Nanobody design against a Ferrimonas CBS domain-containing protein

The target is a CBS domain-containing protein from Ferrimonas, possibly just one domain of it: MTRFQKVADYMHPPKVVLAPTQTITDALAIMQQSQAGWAPVVDSRNQLVGVLTEHDLLIDLWCCDYRPSMDLTVQELMQQQVVALSPRDLIRDLAEQICIDVEQVYPTSVMGRATALCSLSLKERVRQSKPAKPHQYPVVENGQLVGTMSRHDLLRALSPLYGESVAKAS

The starting binder is a nanobody (VHH), numbered sequentially along its chain: QVQLQESGGGLVQPGGSLRLSCAASGTISSNSYLGWYRQAPGKERELVASILRDIYINYAESVEGRFTISRDNVKNTLYLQMNSLKPEDTAMYYCRDFDDGSWGQGTQVTVSS

In silico complex, binder last:
């Protein structure tokens, strides 16, 4: 049963969606209104071009000493290298894709990373640091935003595997 | 590049309805991200509703269930249907194009008995 479950079966319609040319002030108004800490960014053809997160906003505030530009736009702060899912992706295959950090399991080089970090200022190192793997992912089909899926949705899809053990024991 | 003109405001009694219109001049994309803001006397401008491509719609909690945003892409017109109006809805209402940051001139809505 879980072997054939797809992202399309558990994804949600996109709710909070941003445009890259919006000011951060407008984007925040929309995100806060919906209590969203994460939002996909689409162009005029509904193509996914990025993701904006609360993390991106907080890092920018710290980096500018809490004096942000009022003309700052979504595209200037958004993450452009975004891991996206397909509605046809199988749920069982996602654990490796979105939960396992390949760099922690198969490190490329300890010396290489240390050398690169030493050449940067503290603020540059903070900006280049990557957060833990995202809790939410856009779902795209032919580049078009068609849904969203969280790690909670993934666990909800897989939780019956734990329930089988619990139900049998009770 | 987009110029916006609001209309449809007026005086209404509590519980009444109004429909605001925002006509766009010039070319807008059918995918434009548009919204309504309002500003009550002595308060800051607040987002009331937003719409992208008739698909991604968000409302302020204070108006959800009472207000409906929509648009007619053929007429290049954004609408705000306001039902069950309350005195606290009294404000100047502004149309905004989120893609280029354009504002309309505003239309006054006054709700009083």
């Amino acid at each position: 049963m879980t072997r054939f479950q797809k992202v399309a079966d558990y994804m949600h319609p996109p709710k909070v969606v941003l445009a890259p040319t919006q000011t951060i002030t407008d984007a925040l108004a929309i995100m806060q209104q919906s209590q969203a800490g994460w939002a996909p960014v689409v162009d005029s053809r509904n193509q996914l071009v990025g993701v904006l997160t609360e993390h991106d906003l907080l890092i920018d505030l710290w980096c500018c000493d809490y004096r942000p530009s009022m003309d700052l736009t979504v595209q200037e702060l958004m993450q452009q290298q975004v891991v996206a899912l397909s509605p046809r992706d199988l749920i069982r295959d996602l654990a490796e894709q979105i939960c396992i950090d390949v760099e922690q399991v198969y490190p490329t080089s300890v010396m290489g990373r240390a050398t690169a970090l030493c050449s940067l200022s503290l603020k540059e190192r903070v900006r280049q640091s990557k957060p833990a793997k995202p809790h939410q992912y856009p779902v795209v089909e032919n580049g078009q935003l068609v849904g969203t899926m969280s790690r909670h949705d993934l666990l909800r899809a897989l939780s019956p595997l734990y329930g089988e053990s619990v139900a049998k024991a009770s | 590049q987009v110029q916006l003109q609001e209309s449809g405001g007026g005086l209404v009694q509590p519980g009444g309805s109004l429909r605001l219109s925002c006509a766009a001049s010039g070319t807008i994309s059918s995918n434009s991200y548009l919204g309504w803001y309002r500003q009550a006397p002595g308060k800051e401008r607040e987002l009331v509703a937003s719409i992208l491509r008739d698909i991604y719609i968000n409302y302020a909690e204070s108006v959800e269930g009472r207000f409906t945003i929509s648009r007619d892409n053929v007429k290049n017109t954004l609408y705000l249907q306001m039902n069950s109006l309350k005195p606290e809805d009294t404000a100047m209402y502004y149309c905004r194009d989120f893609d280029d940051g354009s504002w309309g001139q505003g239309t006054q809505v006054t709700v009083s008995s």

All structures and binding outcomes in this document are computational predictions, not measurements.

1. Assuming the binder acquires L52F, its complex with the target is predicted to be more stable. In CDR2, L52 only grazes the target's V17 and V42, whereas F52 rests against both. The larger ring probably fills space that leucine leaves open beside these nonpolar side chains. The gain comes even though the binder's D99 loses a hydrogen bond to the target's T21. L52F enters the baseline, the best design so far, on which each new variant is built.

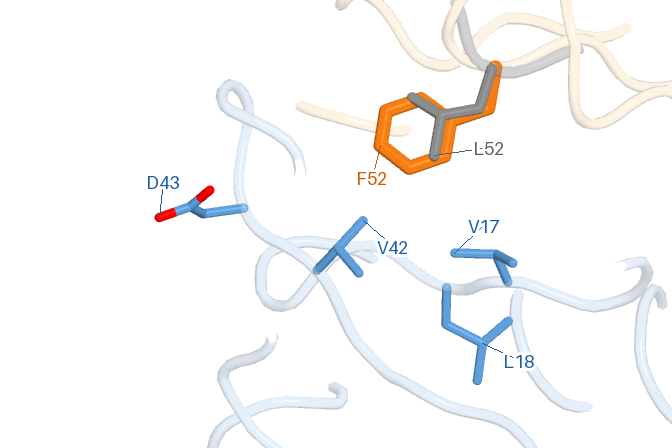
L52F beside the target's V17, L18, V42 and D43, with the old side chain in gray, the new one in orange and target residues in blue. The close-ups each come from a single predicted structure, whose polar contacts are dashed; the text follows the consensus of the predictions, so the two can differ.

2. With Y33S, the binder's modelled hold on the target tightens greatly. Y33, in CDR1, hydrogen-bonds to the backbone of the target's V17 and lies against L18, Q22 and I30. Serine keeps only the contact with Q22, to which it forms a hydrogen bond. Other binder residues take up what it leaves: F52 now reaches the target's L18, and S50 and N58 meet its I30. This suggests that the tyrosine, for all its contacts, keeps CDR2 from settling onto the target. Y33S joins L52F in the baseline.

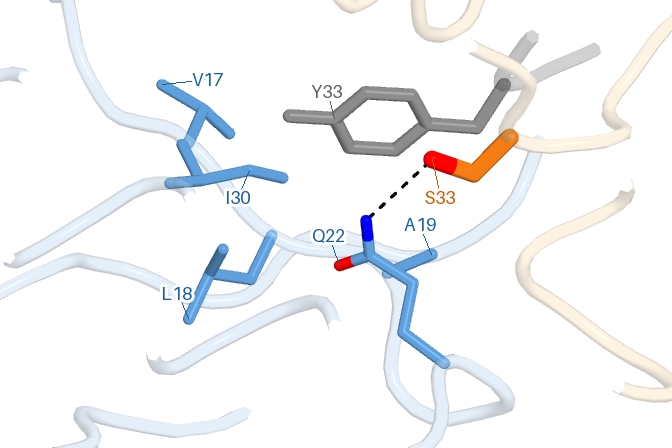
Y33S with the target's V17, L18, A19, Q22 and I30.

3. The likely effect of Y56H is that binding gets much weaker. Y56, in CDR2, covers the target's loop residues P14 and V17 and hydrogen-bonds to N46. With histidine, the binder cannot be placed reliably on the target, so there are no new contacts to compare. A smaller, more polar ring may cover proline and valine poorly and fall short of N46. The baseline keeps Y56.

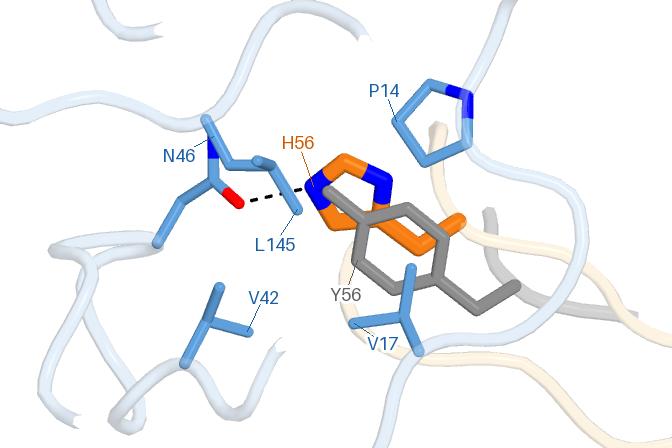
Y56H with the target's P14, V17, V42, N46 and L145.

4. Binding is evaluated for D99G, which is predicted to hurt it badly. In the current baseline, D99 of CDR3 again hydrogen-bonds to the target's T21, a residue that glycine hardly reaches. The neighbouring binder residue, F98, also loses its backbone-to-backbone hydrogen bond with the target's T23. Glycine gives a chain extra freedom, so the damage may come from a loosened CDR3 more than from the missing bond to T21. D99 stays.

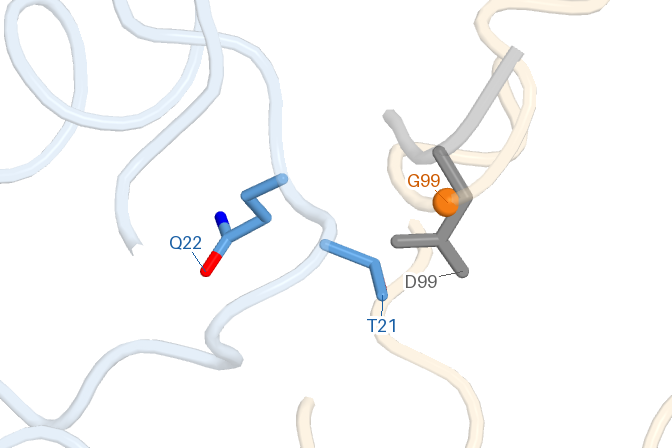
D99G with the target's T21 and Q22.

5. Once N58Y is made, the binder is expected to grip the target far more loosely than the baseline does. N58, in CDR2, hydrogen-bonds to the backbone of the target's K15 and touches I30, spanning a loop and a helix. The tyrosine variant yields no trustworthy binding arrangement. A plausible reading is that the space between those two elements is too small for an aromatic ring. The mutation is dropped.

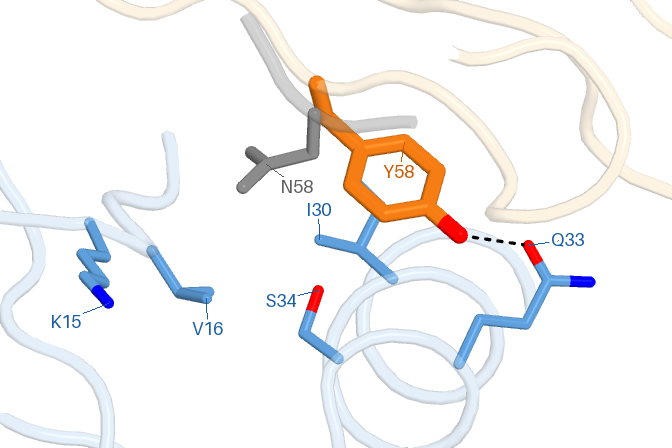
N58Y with the target's K15, V16, I30, Q33 and S34.

6. Assuming the binder acquires D99N, the modelled complex is about as stable as before. Asparagine has nearly the shape of aspartate and keeps the hydrogen bond to the target's T21, so the negative charge appears unnecessary at this CDR3 position. The binder's S33 loses its hydrogen bond to the target's Q22, with no evident net cost. With nothing gained, the baseline retains D99.

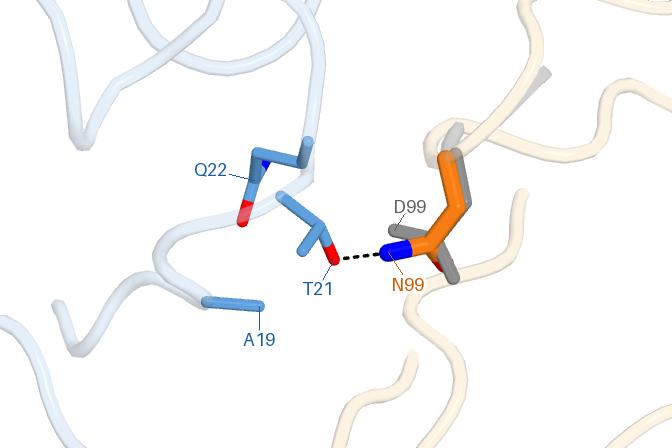
D99N with the target's A19, T21 and Q22.

7. With N31S, the predicted hold of the binder on the target is essentially unchanged. N31, in CDR1, sits against the target's loop residue S44, and serine does the same. This modest contact seems to be served equally well by either small polar side chain. N31 remains in the baseline.

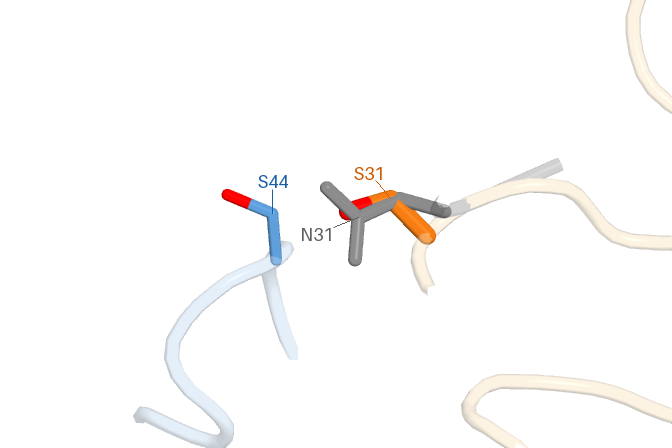
N31S with the target's S44.

8. The likely effect of F98I is that binding gets far weaker. F98, in CDR3, lies across the target's Q22 and its helix residues D26 and I30, while its backbone hydrogen-bonds to that of T23. The isoleucine variant has no dependable position on the target. Isoleucine is also hydrophobic, but it is shorter and branches next to the backbone, so it probably cannot reproduce the flat ring's fit across these residues. F98 is kept.

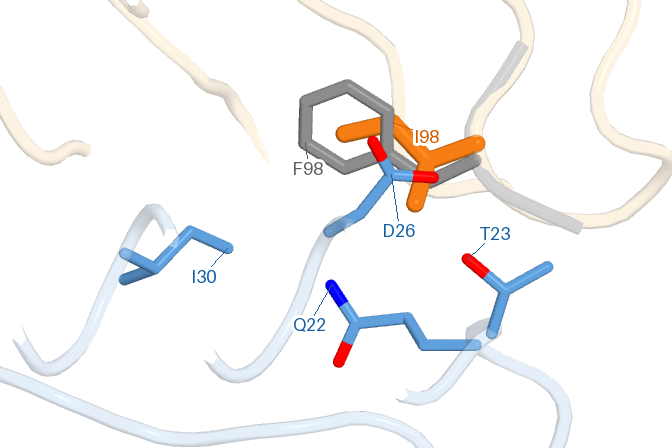
F98I, with the variant laid onto the baseline's pose, beside the target's Q22, T23, D26 and I30.

9. Binding is evaluated for Y56R, which harms it severely in the prediction. As with histidine, the way this variant sits on the target is left uncertain. Arginine is long and can donate hydrogen bonds, but it replaces the CDR2 ring that covers the target's P14 and V17 with a flexible, charged chain. Both results suggest that hydrogen-bonding ability toward the target's N46 is not enough without a broad, largely nonpolar face. The baseline still carries Y56.

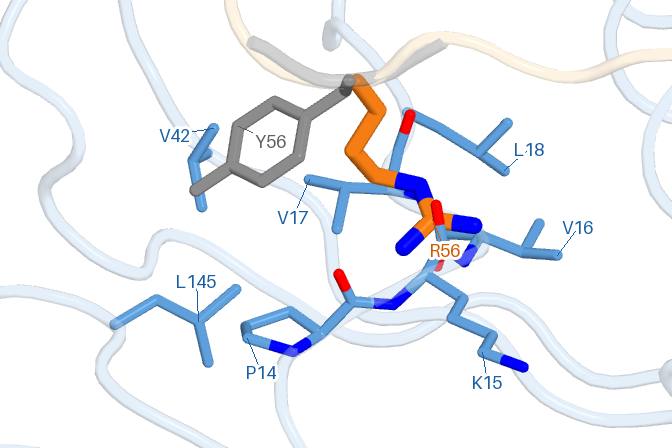
Y56R, with the variant laid onto the baseline's pose, beside the target's P14, K15, V16, V17, L18, V42 and L145.

10. Once D99Y is made, the binder's computed grip is much looser than the baseline's. Aspartate's hydrogen bond to the target's T21 has no known counterpart here, because the variant cannot be positioned with any certainty. Since the similarly sized asparagine is tolerated, bulk is a more likely cause than loss of charge: a tyrosine ring may not fit where CDR3 meets this target loop. The mutation is not carried forward.

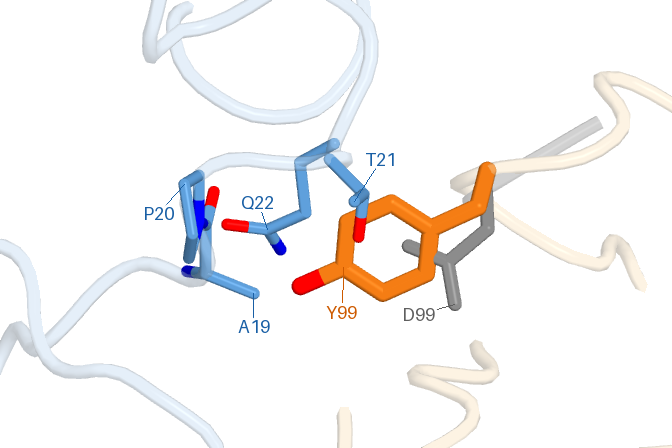
D99Y, with the variant laid onto the baseline's pose, beside the target's A19, P20, T21 and Q22.

11. Assuming the binder acquires F98W, the complex is predicted to be far less stable. Tryptophan keeps CDR3 aromatic at this position, yet no reliable model of the complex emerges. Its double ring may be too large for the space that phenylalanine occupies against the target's Q22, D26 and I30. Together with F98I, this points to a site that selects for size and shape, beyond simple hydrophobicity. F98 stays in place.

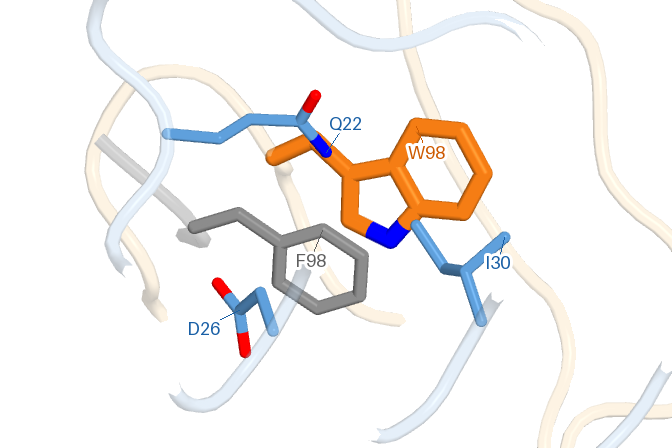
F98W with the target's Q22, D26 and I30.

12. With R53L, the binder's predicted hold on the target tightens. R53, in CDR2, hydrogen-bonds to the backbone of the target's S44 and touches N46. Leucine gives up the hydrogen bond and nestles against both residues. Although this target loop is polar, a compact nonpolar side chain may do better because it makes close contact without the cost of immobilising an arginine and stripping water from its charge. R53L joins Y33S and L52F in the baseline.

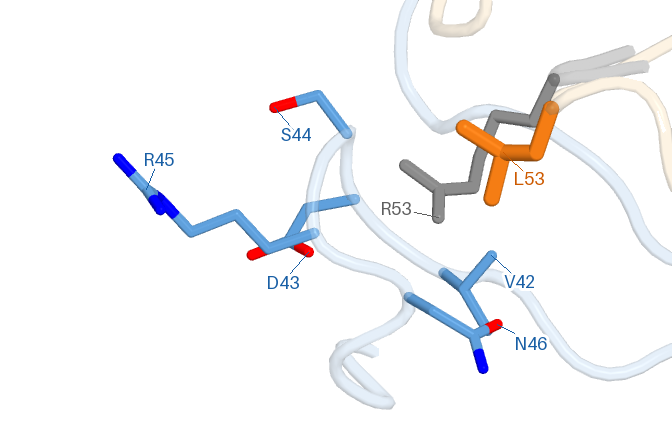
R53L with the target's V42, D43, S44, R45 and N46.

13. The likely effect of N58A is that binding gets weaker. In this baseline, N58 of CDR2 lies against the target's I30. Alanine loses that contact and only brushes the target's Q33. It presumably leaves a gap beside the helix where tyrosine would crowd it, and the predicted penalty for the smaller residue is the milder one. The baseline keeps N58.

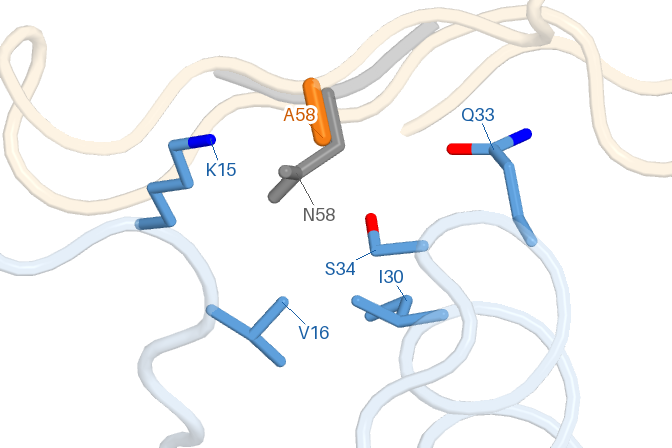
N58A with the target's K15, V16, I30, Q33 and S34.

14. Binding is evaluated for D99I, which is predicted neither to help nor to hurt it appreciably. Isoleucine trades the hydrogen bond from CDR3 to the target's T21 for contact with Q22. Elsewhere, the binder's F98 comes away from the target's Q22, and its N58 from I30. The contacts alone do not explain why these losses cost so little. The bond to T21 does appear dispensable, and the common feature of aspartate, asparagine and isoleucine is medium size, between glycine and tyrosine. D99 is retained.

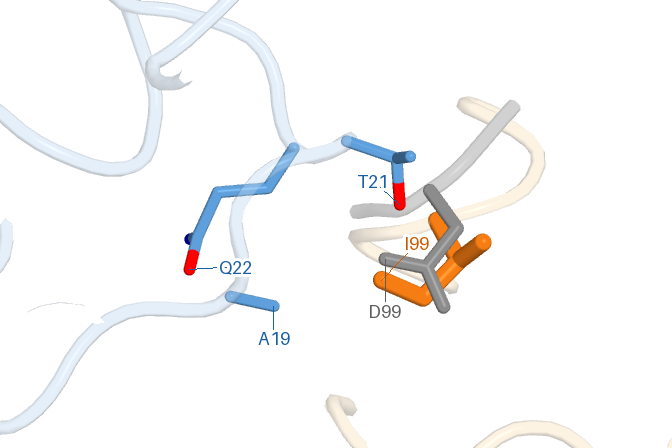
D99I with the target's A19, T21 and Q22.

15. Once Y56W is made, the binder is expected to grip the target more loosely than the baseline does. In CDR2, tryptophan preserves tyrosine's contacts with the target's P14, V17 and N46, including the hydrogen bond to N46, and also reaches L145. The binder's N58 gains a hydrogen bond to the target's S34 as well. These contacts do not account for the decline, though the larger ring may fit less comfortably. The loss is milder than with histidine or arginine, consistent with a preference for a broad aromatic face. Y56 stays.

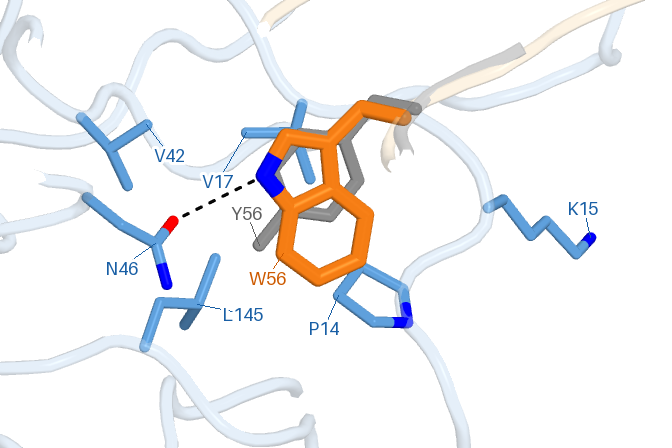
Y56W with the target's P14, K15, V17, V42, N46 and L145.

16. Assuming the binder acquires S33T, the computed stability of the complex is about the same. In this baseline, S33 of CDR1 has only glancing contact with the target's A19 and Q22. Threonine forms a hydrogen bond to Q22, while the binder's F98 loses contact with that same residue, and the two changes may offset each other. The position seems to have room for an extra methyl group, though tyrosine is much less favorable. The baseline keeps S33.

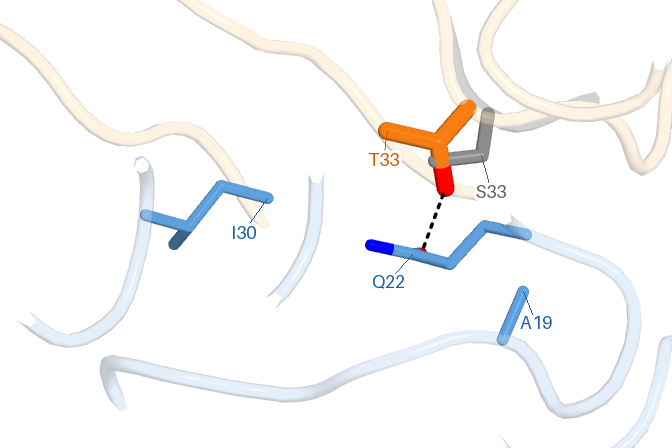
S33T with the target's A19, Q22 and I30.

The best design overall carries Y33S, L52F and R53L. It is predicted to bind far better than the starting nanobody, and its interface is modelled with confidence.

Its sequence is: QVQLQESGGGLVQPGGSLRLSCAASGTISSNSSLGWYRQAPGKERELVASIFLDIYINYAESVEGRFTISRDNVKNTLYLQMNSLKPEDTAMYYCRDFDDGSWGQGTQVTVSS

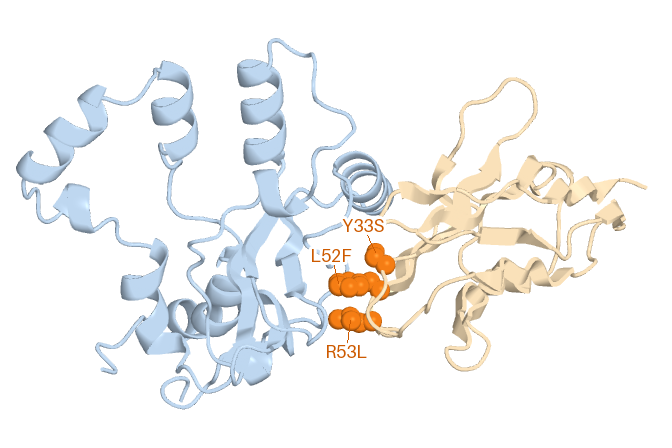
The whole final complex, with the target in pale blue, the binder in pale orange and the side chains that differ from the start as orange spheres.

Against this target, the predictions favor a binder that covers the loops and the adjacent helix with closely fitting, mostly nonpolar side chains. In CDR2, that means F52 against the target's V17, L18, A19 and V42, L53 against S44 and N46, and Y56 over P14 and V17 with a hydrogen bond to N46. In CDR3, it means F98 across the target's Q22, D26 and I30, with a backbone hydrogen bond to T23. Binder position 33 is best kept small, as serine or threonine, apparently so that CDR2 can close in, and position 58 does best with the mid-sized asparagine beside the target's I30. Position 99 accepts medium-sized side chains whether charged, polar or nonpolar, and position 31 accepts asparagine or serine.

The target's helix also receives contacts from binder residues that no variant tests. R96 forms a salt bridge with the target's D26, and framework Y37 hydrogen-bonds to the same residue. Framework L47 lies along the target's A29, I30 and Q33, with a backbone hydrogen bond to Q33, while S50 meets I30 and A60 meets Q33.

The predictions disfavor tyrosine at binder positions 33, 58 and 99, glycine at 99 and alanine at 58. They also disfavor histidine, arginine or tryptophan in place of Y56, and isoleucine or tryptophan in place of F98. Throughout, they appear to reward a side chain that fits its space more than one that simply adds contacts or hydrogen bonds.